Student: One arginine stands out at this binding site: it sits on a helical surface with alanine, valine and isoleucine close by, so a binder must deal with a positive charge in largely greasy surroundings. The target is a sigma factor-like helix-turn-helix DNA-binding protein from Neglectibacter timonensis, and the binder is a 65-residue minibinder. Here are the starting sequences.

Target: MTEENRRPHREEKTGQRTPKEFLAKYRDLGQSIDAKNQQILELRTQAVRLGSSNFGSRVQHTRNDRMSRAVAEIIDLMGEIEVEVLRRKTAMQEIERAIEQVEDGVQREVLRWRYLTNLNMEEIAGKMGYSRMQVSRIHGRALEAIRSMLEQKSGEETEKAEISGKGREE
Starting binder: MSRRERLARIPRLYRRLFRAYRRYVRRRRRASPEDLDEDGAVADLIEALEGPREIAEELLEVIRE

Folding the sequences together gives this model.
Amino acid sequence: MTEENRRPHREEKTGQRTPKEFLAKYRDLGQSIDAKNQQILELRTQAVRLGSSNFGSRVQHTRNDRMSRAVAEIIDLMGEIEVEVLRRKTAMQEIERAIEQVEDGVQREVLRWRYLTNLNMEEIAGKMGYSRMQVSRIHGRALEAIRSMLEQKSGEETEKAEISGKGREE
Amino acid sequence: MSRRERLARIPRLYRRLFRAYRRYVRRRRRASPEDLDEDGAVADLIEALEGPREIAEELLEVIRE
Repeated sequence: MTEENRRPHREEKTGQRTPKEFLAKYRDLGQSIDAKNQQILELRTQAVRLGSSNFGSRVQHTRNDRMSRAVAEIIDLMGEIEVEVLRRKTAMQEIERAIEQVEDGVQREVLRWRYLTNLNMEEIAGKMGYSRMQVSRIHGRALEAIRSMLEQKSGEETEKAEISGKGREE
Repeated sequence: MSRRERLARIPRLYRRLFRAYRRYVRRRRRASPEDLDEDGAVADLIEALEGPREIAEELLEVIRE
């Protein structure tokens, strides 16, 4: 296939191209936000040695320096979280719009469980009363439906703007 | 502000920061994909994070003065 020879490397991509990458953005942003929230809680511990610690007067200056660095990192993380919360909302809307265009209702349901609720195939099978293998097949067909939509839109956007200007992440 | 007044404010601002931050964390944990249909739910999360961020910025200024 000629397209295989011209796929850009990650560094050259302007946005999500595969169906999985497109659909996973909501989940991935959620995981990123959760990791940053965990980092903030860890920095809280660094900033507060121990509530009942032995406070000698000389130790106070070192504690303030440590606290200053931790608070600065917390501010940066909070700013990143705010951006990612907004990006996650945009990703959800784009993903929901794409899922709604999939004609097969069972395929839509699998996509919602997998990418918006973040269930794995075994959990989806339990929710829907299918085997794991059936869910995997339905998922594969659902991804092909999404691929067709993305290839159609990518062709139009490539003609207008090659550089990442538009897209869900901006 | 005197150095003594500044040093007295630091523990108070620190406690306020994480009290406010815990409220944000609780709201985030309650949000579900179905509840995020509405722009209001996302806006509420962002507003809930703005408070602790402002307190953290004030705290950093006090520490560095």

What does the binder set against that arginine?

Tutor: The arginine is the target's Arg44. In the starting model, the binder's Tyr14 hydrogen-bonds to its backbone, Phe18 lies against it, and Arg22 brings an unhelpful like charge nearby. All three sit on the binder's helix 1. Helix 3 covers another stretch of the target, from Met67 to Lys89, and the short helix 2 lies between them. Structures and binding changes alike are computed here, with no measurement behind them, so whether any of these designs binds is unknown.

Student: Start on helix 3, with Leu60 to Asn. What is the binding consequence?

Tutor: Decline, and a large one, by the prediction. Leu60 touches the target's Ser68, Val71, Ala72 and Ile75, while Asn60 keeps only Val71. The binder's Ile10 also loses Met67, and Arg64 loses its hydrogen bond to Ser68. A likely reason is that a polar amide suits this mostly nonpolar pocket poorly. The template keeps Leu60.

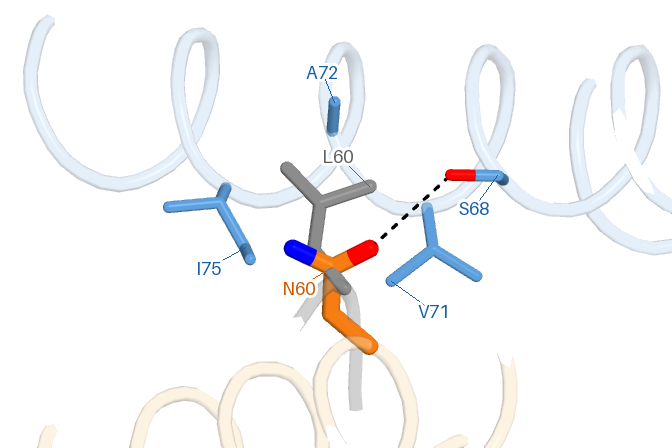
Leu60 to Asn, with the old side chain in gray, the new one in orange and the target's Ser68, Val71, Ala72 and Ile75 in blue. Here and below, any dashes link polar atoms that lie close in one sampled model; only those that persist from model to model count as bonds in the text.

Student: Next, Ala56 to Arg, also on helix 3. Does binding to the target drop?

Tutor: Yes, it is predicted to drop far below the template. Ala56 rests against the target's Ile75. The model of the Arg56 mutant is too uncertain to read contacts from, but a long, charged side chain is probably a poor match where a small one sits against isoleucine. Ala56 stays.

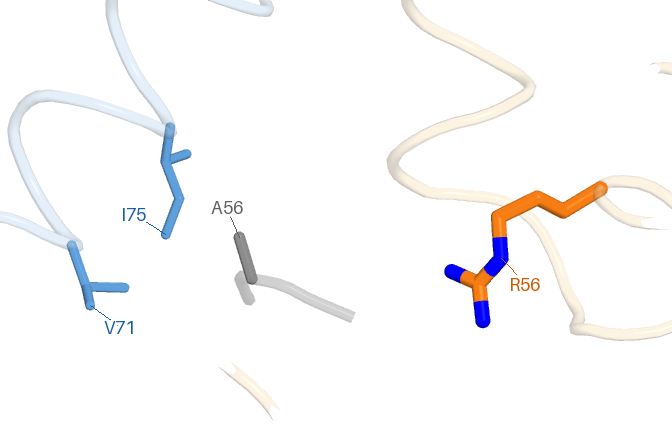
Ala56 to Arg, the mutant laid onto the earlier design's pose, near the target's Val71 and Ile75.

Student: Arg22 faces the target's Arg44 with the same charge. What does Arg22 to Pro do to binding?

Tutor: It impairs it badly, according to the prediction. The replacement does remove the like charge, yet the complex can no longer be placed with confidence. Proline tends to disrupt a helix, and position 22 is well inside helix 1, so that is the probable cause. Arg22 stays in the template.

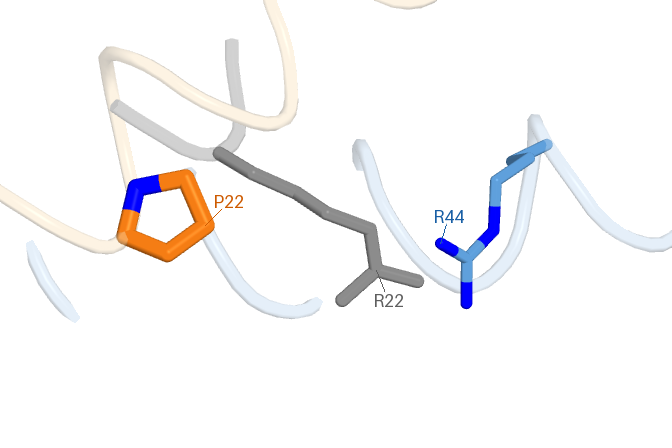
Arg22 to Pro, the mutant laid onto the earlier design's pose, near the target's Arg44.

Student: Now a triple mutant: Arg28 to Lys, Val42 to Ile and Leu60 to Ile. One word?

Tutor: Decline, again predicted to be large. In the template, Arg28 forms a salt bridge with the target's Asp34, hydrogen-bonds to the backbone of Gly30 and touches Ile33. Val42 lies along Lys89, and Leu60 fills its pocket. None of the three new side chains has a trustworthy position, so the contacts can't say which replacement does the harm. All three are dropped.

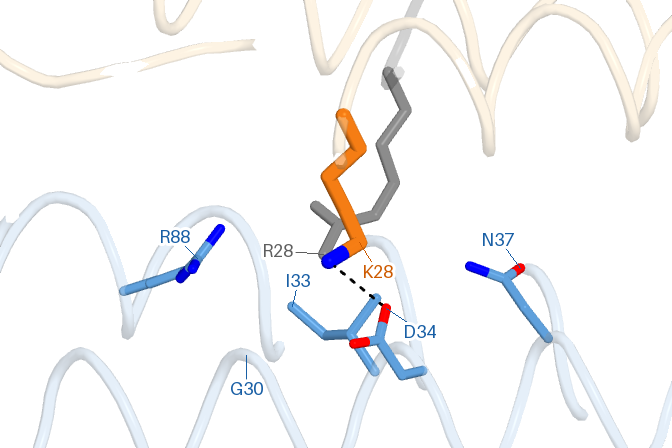
Arg28 to Lys, near the target's Gly30, Ile33, Asp34, Asn37 and Arg88.

Student: Take position 28 alone, then: Arg28 to Leu. Does binding drop?

Tutor: Yes, a plain drop is predicted. Leu28 gives up the salt bridge with the target's Asp34 and the hydrogen bond to Gly30, and gets only faint contact with Ile33, Asn37 and Val85. The binder's Pro33 gains Tyr26, which evidently doesn't make up for it. Losing the positive charge opposite Asp34 is the likeliest reason. Arg28 remains.

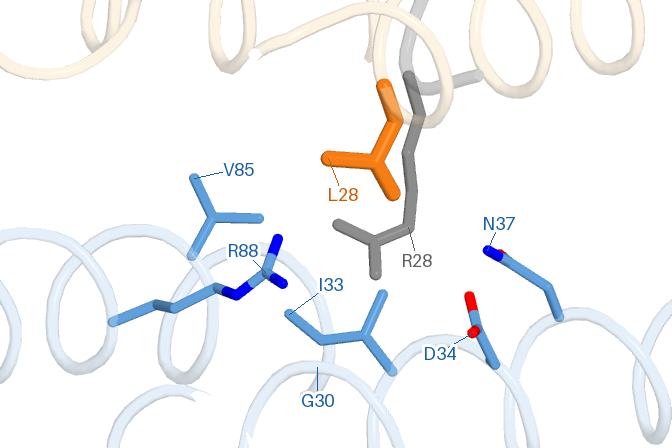
Arg28 to Leu, near the target's Gly30, Ile33, Asp34, Asn37, Val85 and Arg88.

Student: Tyr21, on helix 1, hydrogen-bonds to the target's Asn37. What does Tyr21 to Phe do to binding?

Tutor: It is predicted to enhance it. The hydrogen bond goes, but Phe21 still touches Asn37 and keeps Ile40, Leu41 and Met78. The binder's Phe18 also picks up Ile40. Perhaps a ring without a hydroxyl is better suited to these mainly nonpolar neighbors. Phe21 is carried forward, so the template now has it.

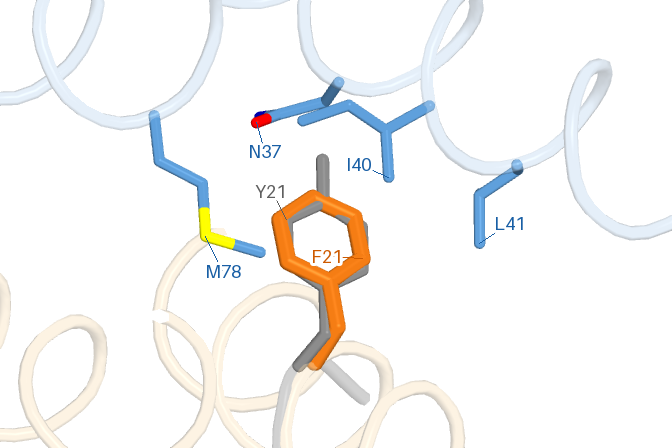
Tyr21 to Phe, near the target's Asn37, Ile40, Leu41 and Met78.

Student: On that template, try Phe18 to Tyr, Arg29 to Leu and Glu38 to Asp together. One word?

Tutor: Decline, of plain size, in the prediction. Phe18 touches the target's Ile40, Arg44 and Ile74, whereas Tyr18 keeps only Arg44. Arg29 and Glu38 had just marginal contacts, with Leu41 and Lys89, and both vanish. Tyr14 loses its hydrogen bond to Arg44's backbone, though it gains Val71. Adding a polar hydroxyl beside two isoleucines may hurt, but the three replacements aren't separated. None is kept.

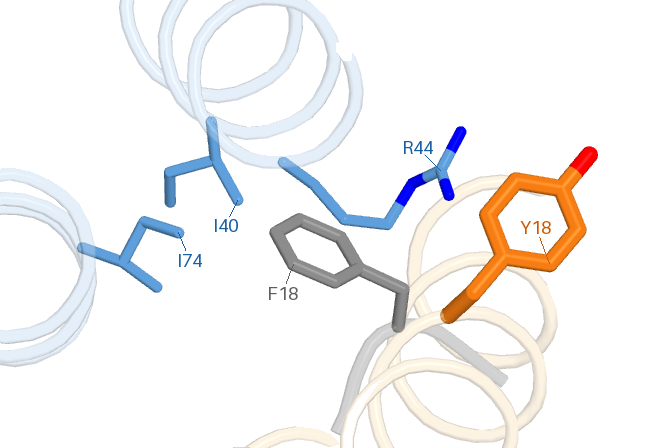
Phe18 to Tyr, near the target's Ile40, Arg44 and Ile74.

Student: What about Tyr14 to Met, at the residue that holds Arg44's backbone? Does binding drop?

Tutor: No, it is expected to hold about steady. Met14 loses that hydrogen bond, along with contact to the target's Arg44 and Val48, but still touches Ala47 and Met67. Methionine's nonpolar side chain may be enough for this patch. With no gain, the template keeps Tyr14.

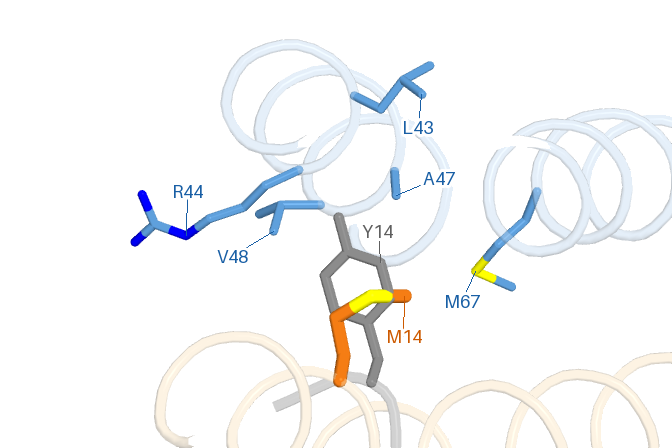
Tyr14 to Met, near the target's Leu43, Arg44, Ala47, Val48 and Met67.

Student: Over to helix 2, where Leu36 just grazes the target's Arg88. What does Leu36 to Trp do?

Tutor: It impairs binding severely, the prediction says. Trp36 finds only a glancing contact with the target's Tyr26. Next to it, the binder's Asp37 loses its hydrogen bond to Tyr26 and its salt bridge with Arg88, while Glu38 gains Met92. The much larger side chain probably can't be fitted here without disturbing Asp37. Leu36 stays.

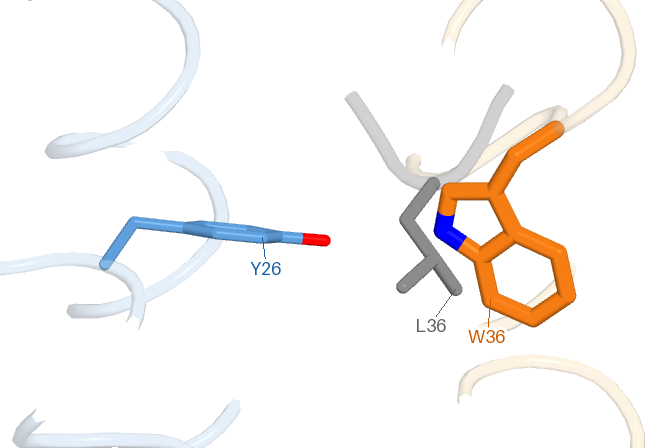
Leu36 to Trp, the old binder laid onto the new pose, near the target's Tyr26.

Student: Back on helix 1, Val25 to Leu. One word?

Tutor: None, or close to it, as predicted. Val25 touches the target's Asn37, and Leu25 touches Asn37 and Leu41. The extra bulk reaches one more nonpolar neighbor, but that contact seems to be worth little. Val25 is retained.

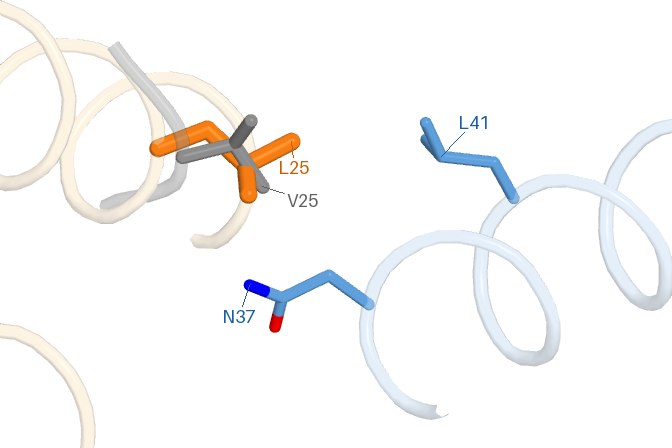
Val25 to Leu, near the target's Asn37 and Leu41.

Student: Here is a mutant with three replacements: Leu36 to Trp, Asp37 to Gly and Ile46 to Leu. Does binding drop?

Tutor: No, it is predicted to climb. Trp36 now lies against the target's Tyr26, Val85, Arg88 and Met92. Asp37's links to Tyr26 and Arg88 are gone, but Gly37 makes a backbone hydrogen bond to Gln93. Leu46, on helix 3, keeps Val85 and Leu86 and adds Glu82. The binder's Asp39 also gains a hydrogen bond to Gln93. Trp36 fared badly beside Asp37, so small, flexible glycine may be what makes room for it, though Leu46 came along too and the credit can't be divided. All three join Phe21 in the template.

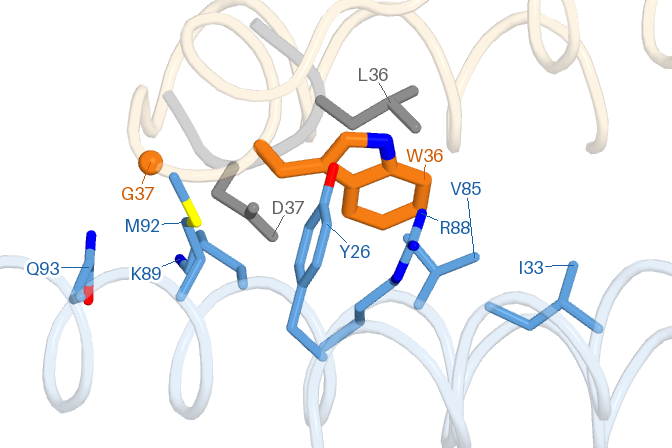
Leu36 to Trp with Asp37 to Gly, the old binder laid onto the new pose, near the target's Tyr26, Ile33, Val85, Arg88, Lys89, Met92 and Gln93.

Student: With that template, what does Arg64 to Thr do, near the end of helix 3?

Tutor: It leaves predicted binding about unchanged. Arg64 hydrogen-bonds to the target's Ser68, and the shorter Thr64 only brushes it. That single polar contact apparently contributes little. Arg64 stays in place.

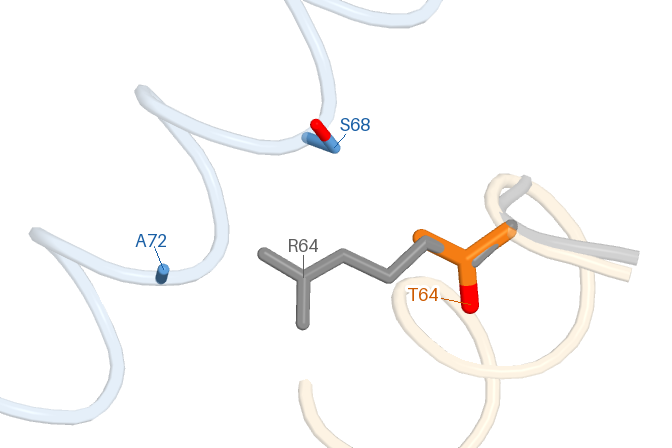
Arg64 to Thr, near the target's Ser68 and Ala72.

Student: Another triple: Leu7 to Gln, Pro52 to Ala and Glu57 to Lys. One word?

Tutor: None, to a close approximation, in the prediction. Leu7 had no steady contact, and Gln7 only grazes the target's Gln60. Ala52 stays at the margin of Met78, as Pro52 was, and Lys57 still touches Ile75. Elsewhere, the binder's Leu49 gains Met78, but Glu50 comes up against the like-charged Glu82, and three helix 1 residues each lose a contact. Those shifts may offset one another. The template is unchanged.

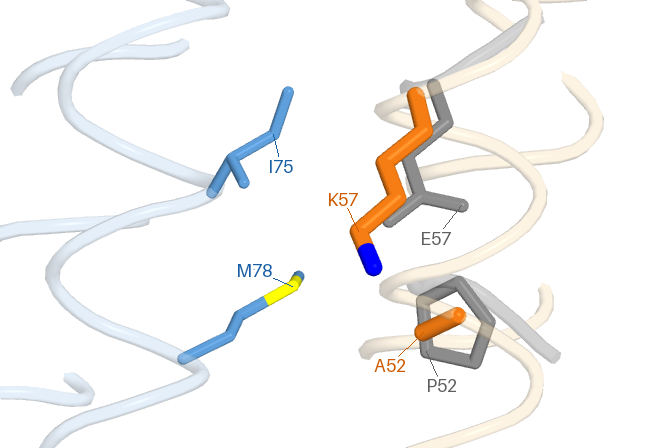
Pro52 to Ala and Glu57 to Lys, near the target's Ile75 and Met78.

Student: Return to the clash with Arg44: Arg22 to Asp, together with Arg3 to Glu and Pro52 to Ala. Does binding drop?

Tutor: No, it is predicted to stay roughly level. Asp22 turns the like-charge contact into a salt bridge with the target's Arg44, Ala52 touches Met78 more fully, and position 3 has no steady contact either way. Against that, Glu50 again nears Glu82, and Val25 loses Asn37. The contacts don't settle why the new salt bridge brings no visible gain. These replacements are set aside.

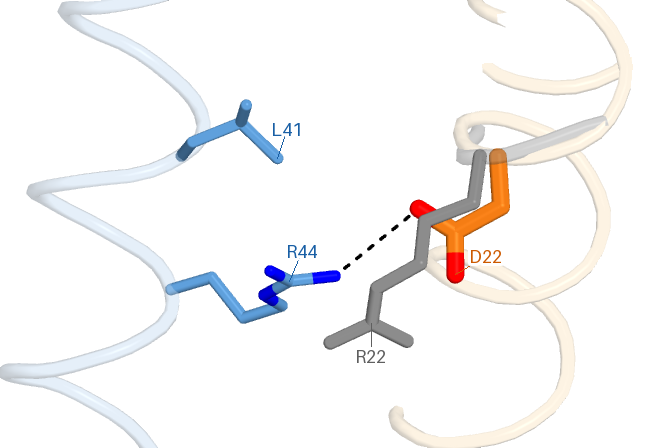
Arg22 to Asp, near the target's Leu41 and Arg44.

Student: Now Tyr14 to Arg, Leu49 to Met and Leu60 to Phe. What does this do to binding?

Tutor: It impairs it, and by a wide margin, in the prediction. Arg14 leaves the target's Arg44, Ala47, Val48 and Met67 and hydrogen-bonds to the backbone of Gly51 instead. Met49 keeps Ile81 and Glu82 and adds Met78, and Phe60 holds all four of Leu60's contacts. A charged side chain may be a poor replacement on the patch Tyr14 covers, but the combination leaves that unproven. The template stands.

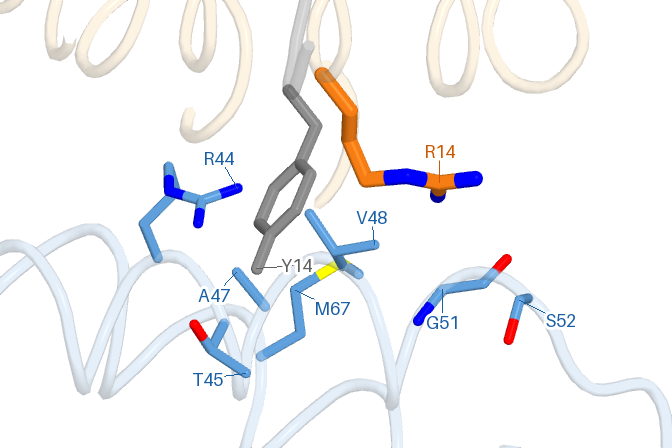
Tyr14 to Arg, near the target's Arg44, Thr45, Ala47, Val48, Gly51, Ser52 and Met67.

Student: And Leu17 to Thr, Val42 to Thr and Leu45 to Ile together? One word?

Tutor: Decline, and a large one, as modelled. The binder settles in a different arrangement: Thr17 touches the target's Met78, Thr42 meets Gly51 instead of Lys89, and Ile45 meets Val71 instead of Val85. With the whole arrangement changed, these contacts can't assign blame to any one replacement. None is carried forward.

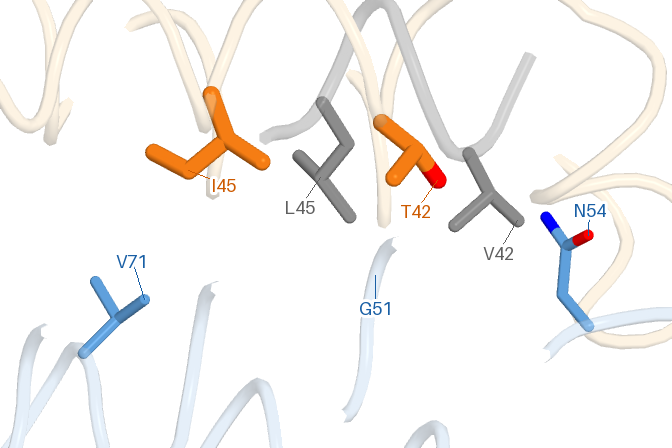
Val42 to Thr and Leu45 to Ile, the old binder laid onto the new pose, near the target's Gly51, Asn54 and Val71.

Student: Glu57 to Lys appeared earlier in company. By itself, does it make binding drop?

Tutor: No, binding is predicted to hold about steady. Both Glu57 and Lys57 touch the target's Ile75. Since isoleucine carries no charge, reversing the sign here plausibly matters little. Glu57 stays.

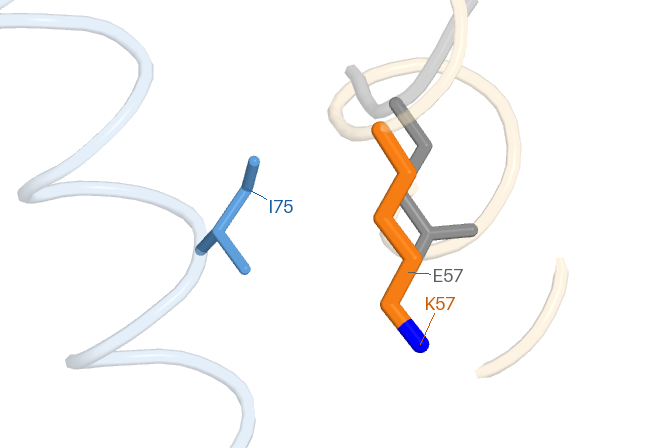
Glu57 to Lys, near the target's Ile75.

Student: Asp39 begins helix 3 and pairs with the target's Lys89. What does Asp39 to Val do?

Tutor: It impairs binding heavily, by the prediction. Val39 has no steady contact, so the salt bridge with Lys89 and the hydrogen bond to Gln93 both go. The binder also moves: Tyr24 loses Asn37, and Trp36 loses Tyr26. A nonpolar side chain can't answer the lysine's charge, which is the likely root of the loss. Asp39 stays.

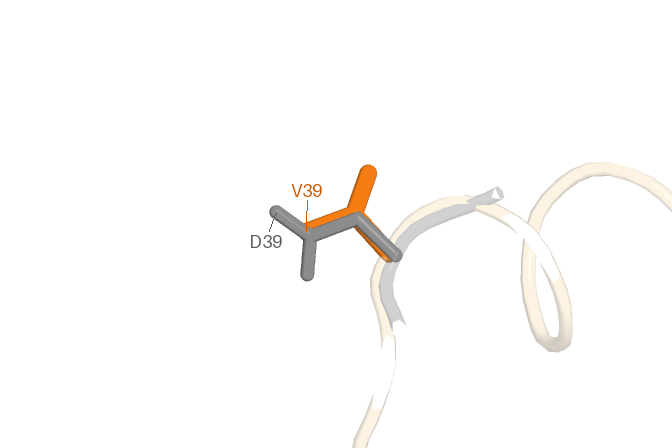
Asp39 to Val, the old binder laid onto the new pose, with no target residue close enough to be drawn.

Student: Which design comes out best overall?

Tutor: The template as it now stands, with Phe21, Trp36, Gly37 and Leu46. It is predicted to bind far better than the starting design, and its modelled interface is confident.

Final binder: MSRRERLARIPRLYRRLFRAFRRYVRRRRRASPEDWGEDGAVADLLEALEGPREIAEELLEVIRE

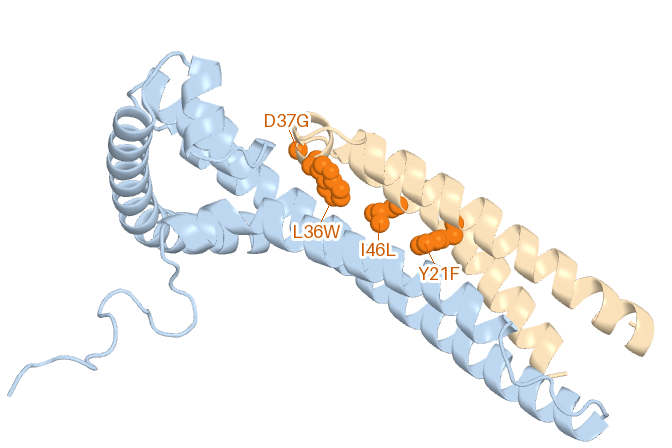
The whole final complex, with the target in pale blue, the binder in pale orange and the side chains that differ from the start as orange spheres.

Student: So what does this target want from a binder?

Tutor: The predictions favor a nonpolar core with charges placed at a few chosen points. On helix 1, position 21 does best with a plain aromatic ring against Ile40, Leu41 and Met78. Phe18 seems to want the same, though its only test was a joint one. Position 14 accepts tyrosine or methionine, while arginine there is suspect. On helix 3, keep position 60 nonpolar, with leucine the safest choice, and position 56 small against Ile75.

For charge, keep Arg28 opposite the target's Asp34 and Asp39 opposite Lys89, since a nonpolar residue at either is predicted to cost binding. On helix 2, tryptophan at 36 looks useful with glycine at 37 and leucine at 46, but harmful without them. Positions 25, 57 and 64 tolerated the single changes tried, so they offer little leverage. Avoid proline within helix 1, and don't count on a new salt bridge to Arg44 for a gain.